A lone phenylalanine is the only aromatic residue in the site considered here, a mostly helical stretch of ATP synthase archaeal subunit H from a Micrarchaeota archaeon. The binder is a 65-residue minibinder of two helices.

Target: MHENPSHSVIMKTVDEIRSAEEKYDKTLTSAKEKADAILRKAKEDIAEEKAAVQEEITKHKNDMLKSGKNDIEKDVGKTLEKAKEEAERLGKKKVSQRAVLSIGKLFISQL

Starting binder: SEEIIRSALSSVNAGIRSLVTELKSVMDKLEGADENVDEYIKQIFSLMAQISALKGVARRLERML

Predicted starting complex, target first:
């Protein structure tokens, strides 16, 4: 007893539908996996860029602080050198040991 | 900017304290000295001038805050 040609056509159609459904499911799964990989990569790239920018900002802040501190220290050094030169001119005058001690004690008391 | 000024002010004040301590030490040496009197006198004038200058810098920095 051979299969009815109409029955054979029906079974072939059912198999074609199943094959199409399986191909669609695999295509959908593959697309989803690719989308997830793209999103993960984008998140990683954003995180790396944020870290690099923050590091650069921190470096610039530290460089500016160091430069500002160095400028102030240079000005203080020049001011101290001028003060030493004026004191040397005063120190060439003949003064008594006792007078200097009295002046020093008064100076300290006024601080 | 404010952080730089505060750091500089702290350093200047520490320097003033150190110089005042040294001034007191040199004055003690001068009081007991038979030698190097002229050297101690020059050091005292130099220290007083330096302390005065640093107090001026400190006042200027305080006005910037």
């Amino acid at each position: 007893m051979h299969e009815n040609p109409s029955h054979s056509v029906i079974m072939k159609t059912v198999d074609e539908i199943r094959s199409a459904e399986e191909k669609y499911d695999k295509t959908l799964t593959s697309a989803k996996e690719k989308a997830d990989a793209i999103l993960r990569k984008a998140k990683e790239d954003i995180a790396e860029e944020k870290a690099a920018v923050q590091e650069e900002i921190t470096k610039h802040k530290n460089d500016m602080l160091k430069s500002g501190k160095n400028d102030i220290e240079k000005d203080v050094g020049k001011t101290l050198e001028k003060a030493k030169e004026e004191a040397e001119r005063l120190g060439k005058k003949k003064v008594s040991q006792r007078a200097v001690l009295s002046i020093g004690k008064l100076f300290i008391s006024q601080l | 900017s404010e952080e730089i000024i505060r750091s500089a002010l702290s350093s200047v004040n520490a320097g003033i304290r150190s110089l005042v301590t040294e001034l007191k030490s040199v004055m003690d040496k001068l009081e007991g000295a038979d030698e190097n009197v002229d050297e101690y006198i020059k050091q005292i004038f130099s220290l007083m001038a330096q302390i005065s200058a640093l107090k001026g810098v400190a006042r200027r920095l305080e006005r910037m805050l």

All structures are predicted, and every outcome is computed from their interfaces rather than measured. Each design is built on and compared with the template, the best binder so far. Edited residues belong to the binder, and the residues they touch belong to the target.

## Design 1: positions 20 and 23

Threonine goes in place of Val20, which rests on the target's Leu111, and histidine in place of Leu23, which lies against Phe107 and Ile108. Predicted affinity falls, and the complex cannot be modelled reliably. Both edits probably bring unwelcome polarity to a hydrophobic patch. The template stands.

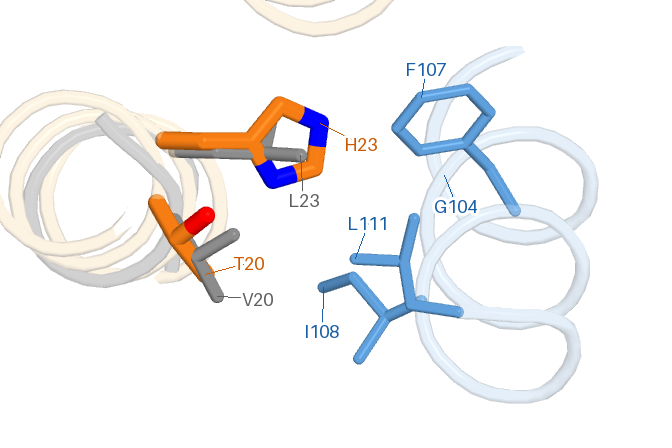
Thr20 and His23 overlaid on the earlier pose near Phe107, Ile108 and Leu111, with old side chains gray, new ones orange and target residues blue. In every panel, a dashed line is a polar contact in that particular model; only those that persist from model to model count as bonds in the text.

## Design 2: positions 49 and 50

This design has valine in place of Ala49, which touches Ala83, and tryptophan in place of Gln50, which touches Leu80 and Lys84. It ranks worse and is dropped. No dependable pose emerges; valine's branching or tryptophan's bulk may fit poorly between the helices.

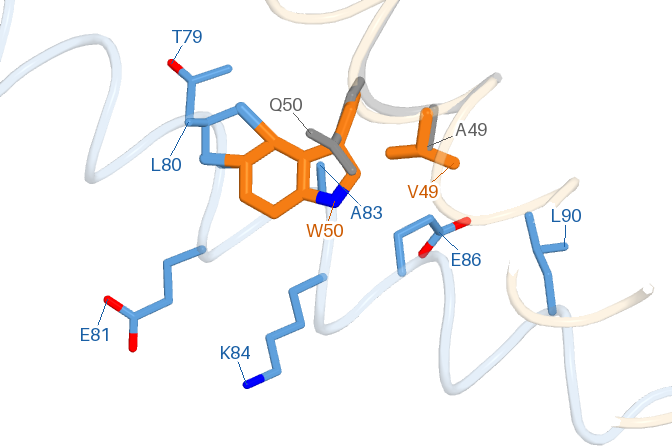
Val49 and Trp50 near the target's Leu80, Ala83 and Lys84.

## Design 3: positions 20, 31, 44 and 45

Tryptophans go in place of Val20 and Ile44, serine in place of Glu31, and glutamine in place of Phe45. The old residues touch Leu111 (from 20), Leu101 (31), Val100 (44 and 45) and Val95 (45). The set is expected to reduce affinity and is discarded. The pose is uncertain, perhaps through crowding or the loss of the phenyl ring.

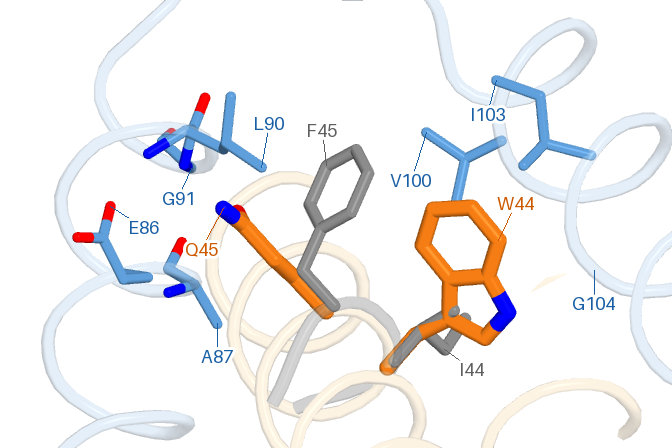
Trp44 and Gln45 overlaid on the earlier pose near the target's Ala87, Leu90 and Val100.

## Design 4: position 33

Histidine stands in place of Ala33, a loop residue that grazes Gln97. The ranking holds level, so the template stays. Histidine likewise only grazes Gln97, suggesting a peripheral position, though the binder's Leu30 loses Val100.

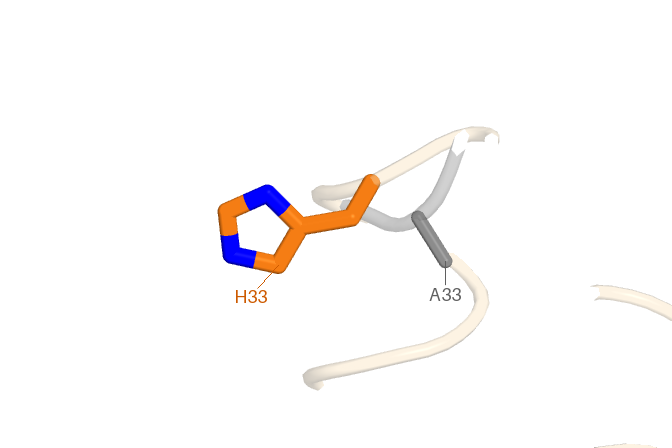
His33, with no target residue close enough to draw.

## Design 5: position 15

Arginine goes in place of Gly15, which has no steady target contact. Predicted affinity rises, and this becomes the template. Arginine makes no steady contact either, and the binder's Ile41 loses Val95, so contacts do not explain the gain. Replacing a flexible glycine may stabilize the first helix.

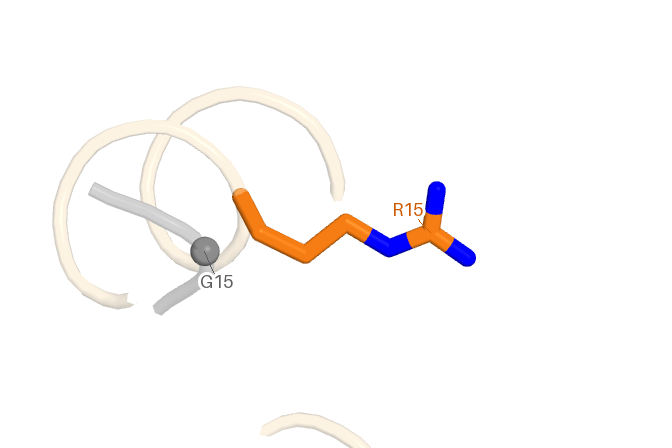
Arg15, with no target residue within drawing range.

## Design 6: positions 57 and 61

The edits are alanine in place of Val57, which brushes Val76 and Thr79, and tyrosine in place of Leu61, which brushes Ile72. The design ranks better and is carried forward. Tyr61 packs against Lys69 and Ile72, while Ala57 only skims Ile72 and Val76. The binder's Ser1 gains a backbone hydrogen bond to Asn62, Ala53 meets Thr79, and Phe45 shifts toward Ala87. The broad ring beside a smaller neighbour plausibly seats this end more closely.

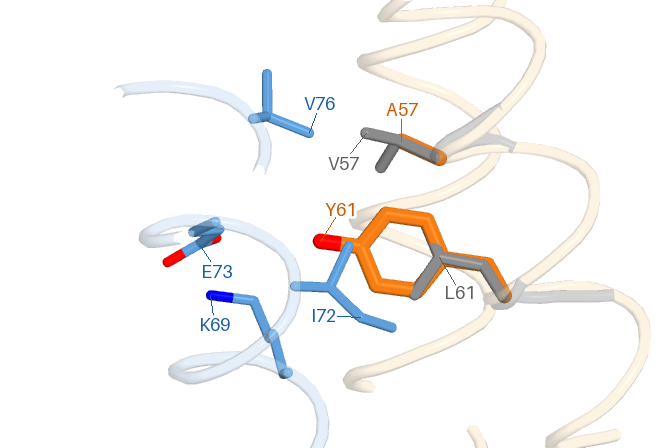
Tyr61 and Ala57 near the target's Lys69, Ile72 and Val76, with the old binder overlaid on the new pose.

## Design 7: positions 4 and 61

Glutamate goes in place of Ile4, now against Lys69, and leucine in place of Tyr61, against Lys69 and Ile72. Predicted affinity falls, and both edits are rejected. Glu4 finds no steady partner and Leu61 retains only Ile72. Covering the hydrocarbon stem of Lys69 seems more useful than offering it an opposite charge.

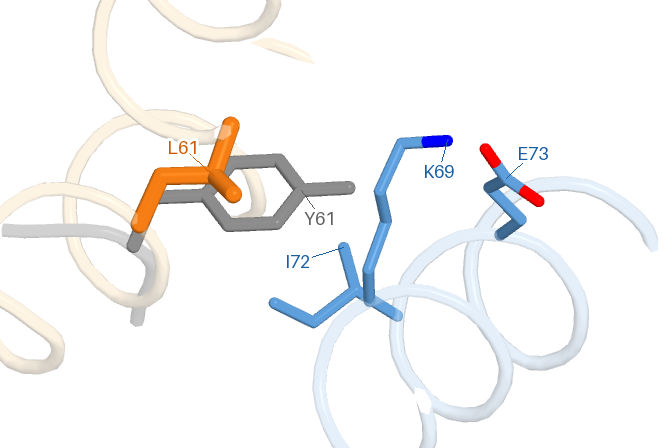
Leu61 beside the target's Lys69, Ile72 and Glu73.

## Design 8: positions 4 and 38

Here methionine is in place of Ile4, which touches Lys69, and glutamine in place of Asp38, which grazes Gly91. The pair is expected to enhance affinity and joins the template. Met4 spans Leu65, Lys66 and Lys69, and Gln38 lightly touches Leu90, Gly91, Lys93 and Val95, although the binder's Phe45 loses Ala87. Longer reach at either position could account for the gain.

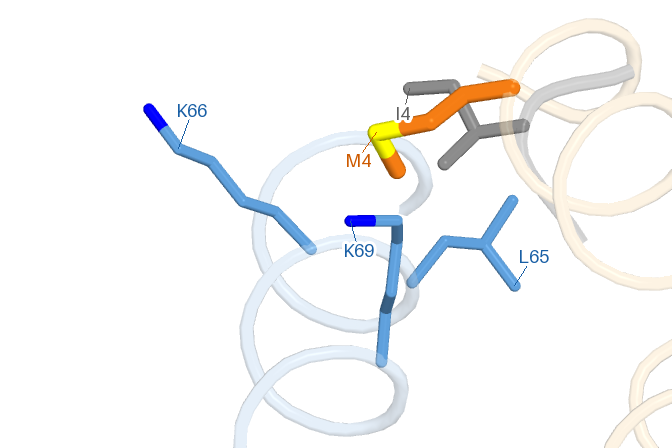
Met4 with the target's Leu65, Lys66 and Lys69.

## Design 9: position 34

Glutamate goes in place of Asp34, a loop residue without steady target contact. Predicted affinity is essentially unchanged, as is the template. Glutamate keeps the charge and also finds no partner.

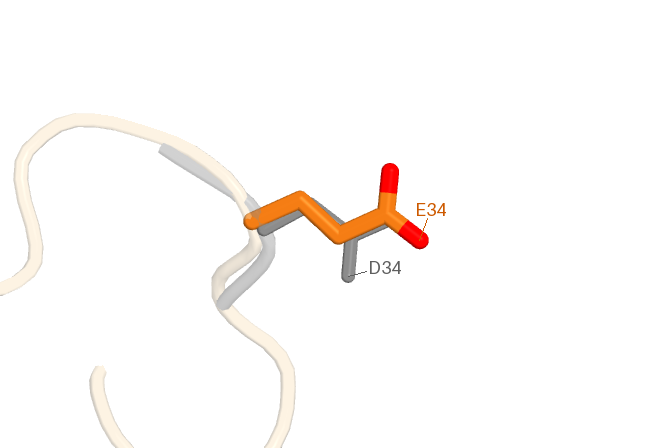
Glu34, with no target residue near enough to show.

## Design 10: positions 44 and 55

Threonine is tried in place of Ile44, which rests on Val100, and arginine in place of Lys55, currently without a steady partner. The design ranks about the same and is not adopted. Thr44 keeps Val100, and Arg55 reaches Leu111 as the binder's Ile51 loses it. A new salt bridge joins the binder's Glu2 to the target's Lys61. Gains and losses may cancel.

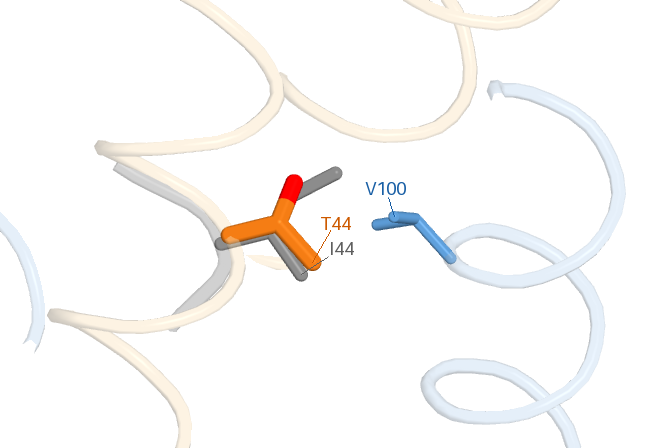
Thr44 against the target's Val100.

## Design 11: positions 42, 49, 52 and 55

Valine goes in place of Lys42, which forms a salt bridge with Glu88 and touches Gly91, and glycine in place of Ala49, which rests on Ala83. Proline goes in place of Ser52, which grazes Phe107, and arginine again in place of the unpartnered Lys55. Predicted affinity rises, and all four enter the template.

Val42 packs against Ala87 and Glu88, Pro52 against Phe107, and Arg55 against Leu111, while Gly49 only skims Ala83. The binder's Phe45 trades Val100 for Ala87, and Leu54 gains Leu80. Added nonpolar contact may outweigh the lost salt bridge and the usual helical cost of glycine and proline, but no single edit can be credited.

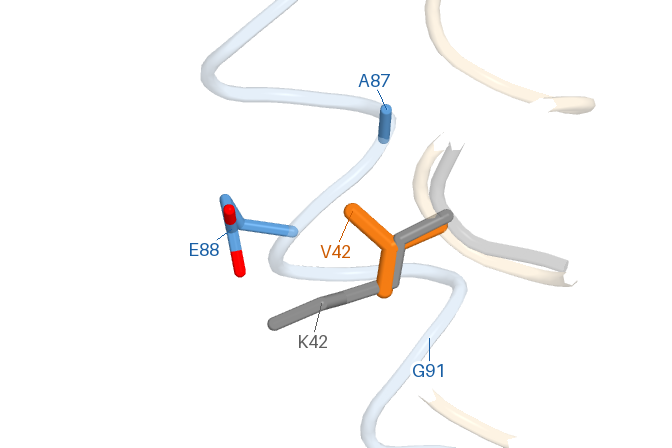
Val42 near the target's Ala87, Glu88 and Gly91.

## Design 12: positions 33, 44, 53 and 54

The design has serine in place of Ala33, methionine in place of Ile44, tyrosine in place of Ala53 and glutamate in place of Leu54. The old residues graze Gln97 and touch Val100, Thr79 and Leu80, respectively. It ranks far worse and is dropped. Ser33 and Tyr53 keep the same partners and Met44 adds Leu101, but Glu54 only brushes Val76 and Leu80. Charge on that hydrophobic surface is a likely cause, though tyrosine's bulk may contribute.

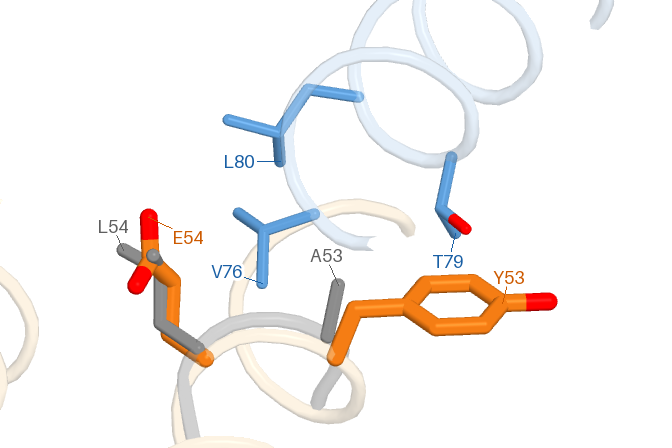
Tyr53 and Glu54 near the target's Val76, Thr79 and Leu80.

## Design 13: position 49

Methionine goes in place of Gly49, which skims Ala83. Predicted affinity holds steady, and glycine stays. Met49 reaches Ala83, Glu86 and Leu90, but the binder's Leu54 loses Leu80, possibly offsetting the extra packing.

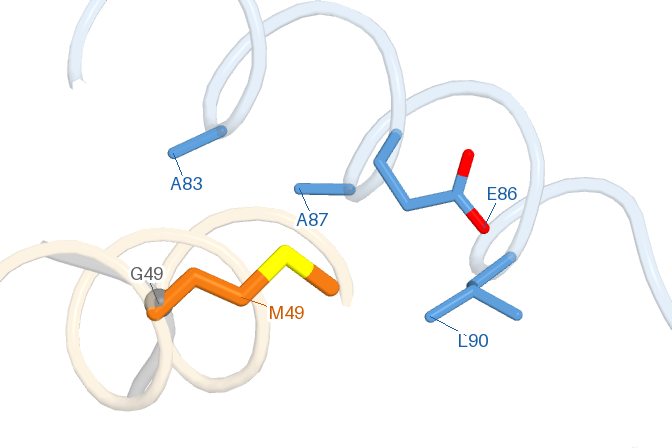
Met49 with the target's Ala83, Glu86 and Leu90.

## Design 14: positions 46 and 48

Arginine stands in place of Ser46, which brushes Ala83, Lys84 and Ala87, and glutamine in place of Met48, which lies on Ile103 and Phe107. The ranking is similar, leaving the template intact. Arg46 packs against Lys84, and Gln48 retains only Phe107. Compensation may come from the binder's Phe45, which gains Gly91 and Val100, and Gln50, which hydrogen-bonds to the Leu80 backbone.

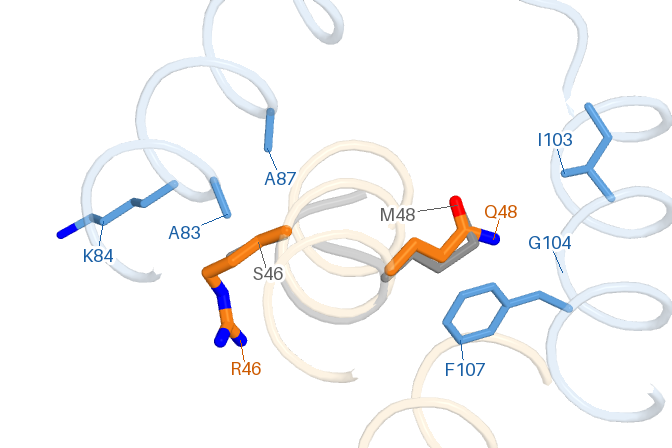
Arg46 and Gln48 near the target's Lys84, Ile103 and Phe107.

## Design 15: positions 2, 50, 55 and 60

Serine goes in place of Glu2, which grazes Leu65, arginine in place of Gln50 on Leu80, and lysine in place of Arg55 on Leu111. Glutamate goes in place of Arg60, which touches Ile72 and forms a salt bridge with Asp75. Predicted affinity falls sharply, and none is kept. Arg50 retains Leu80, but Lys55 only brushes Leu111, and Ser2 and Glu60 have no steady contacts. Reversing the charge opposite Asp75 is the likeliest cause, though it is not tested alone.

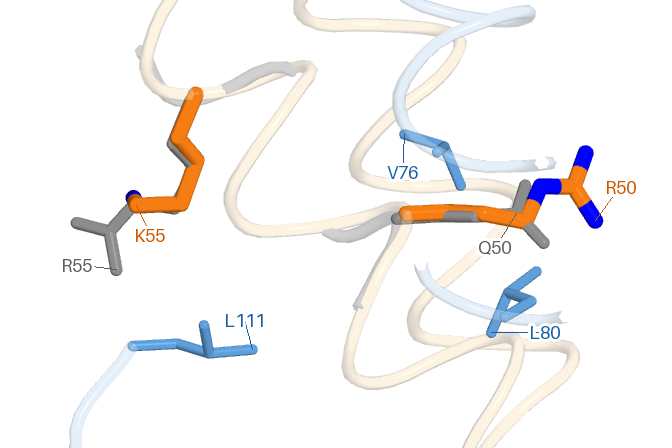
Arg50 and Lys55 near the target's Leu80 and Leu111, with the old binder overlaid on the new pose.

## Design 16: position 50

Isoleucine goes in place of Gln50, which rests on Leu80. The design ranks level with the template, which is retained. Ile50 touches Leu80 while the binder's Leu54 loses it, so the added hydrophobicity may merely redistribute packing.

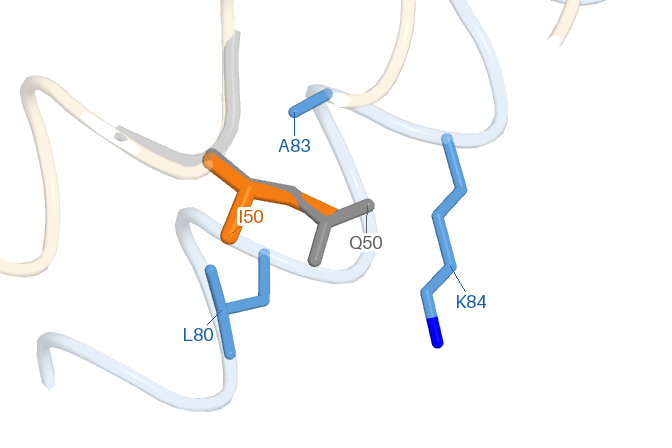
Ile50 near the target's Leu80, Ala83 and Lys84.

## Design 17: positions 30 and 45

Methionine goes in place of Leu30, which touches Gln97, Val100 and Leu101 and makes a backbone hydrogen bond to Gln97. Arginine goes in place of Phe45, which lies on Ala87 and Leu90. The pair is expected to reduce affinity greatly and is rejected. No reliable pose remains. Putting a charge on a nonpolar patch seems more disruptive than the conservative methionine edit.

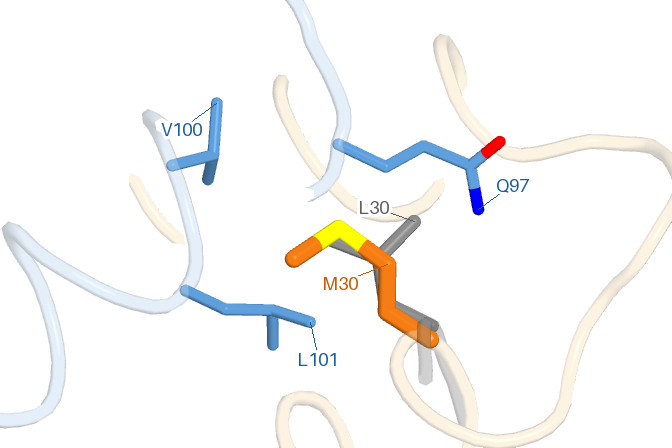
Met30 overlaid on the earlier pose near the target's Gln97, Val100 and Leu101.

## Design 18: positions 48 and 57

Tryptophan goes in place of Met48, which touches Ile103 and Phe107, and leucine in place of Ala57, which skims Ile72 and Val76. The design ranks far worse and is discarded. Trp48 adds Val100 and Gly104, and Leu57 packs against both its neighbours, but the binder's Ile5 loses Leu65 and Ala53 loses Thr79. The larger side chains may prop the helices apart.

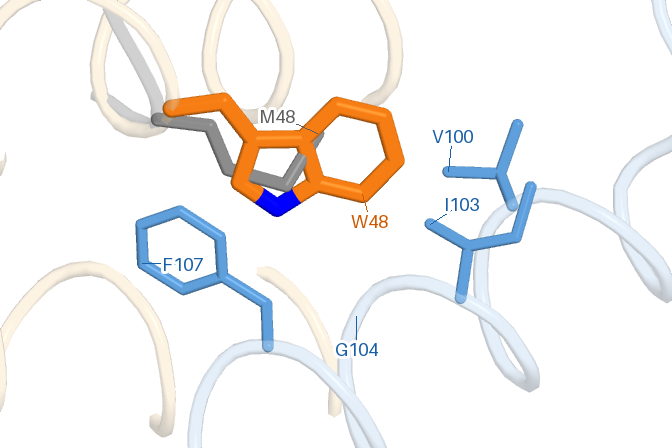
Trp48 among the target's Val100, Ile103, Gly104 and Phe107.

## The resulting binder

Design 11 is the best overall, ranking far better than the start with a confidently predicted interface. It carries Met4, Arg15, Gln38, Val42, Gly49, Pro52, Arg55, Ala57 and Tyr61.

Final binder: SEEMIRSALSSVNARIRSLVTELKSVMDKLEGADENVQEYIVQIFSLMGQIPALRGAARRYERML

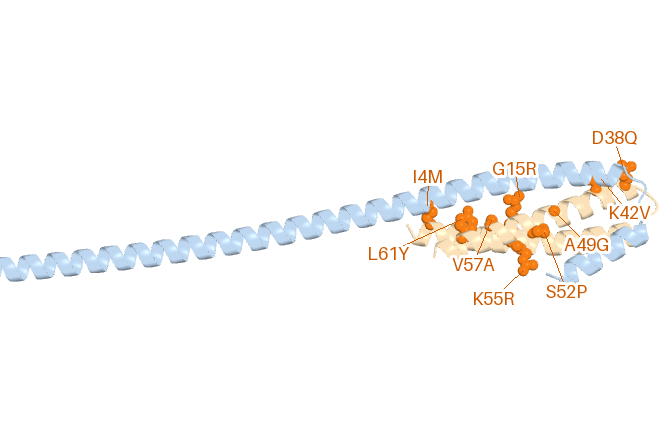
The final complex, with the target pale blue, the binder pale orange and side chains that differ from the start as orange spheres.

## What the target wants

The predictions favor a long, largely nonpolar interface. The binder's Val20, Leu23, Met27, Leu30, Ile41, Met48, Ile51 and Pro52 cover the target from Val95 to Leu111, with Phe107 a focal point and Arg55 lying on Leu111. In the middle, the favored arrangement is hydrophobic Val42, Phe45 and Leu54 against Ala87, Leu90 and Leu80, with small residues at 53 and 57. At the other end, it is a long nonpolar residue at 4 and an aromatic at 61 around Lys69, plus a positive charge at 60 for Asp75. Arginine is preferred to glycine at 15, while loop positions 33 and 34 appear tolerant.

The predictions argue against polar residues at 20 and 23, polarity or charge at 45, acids at 4, 54 and 60, and added bulk at 48 and 57 together. These warnings come from combined edits, so each remains an inference about the individual position.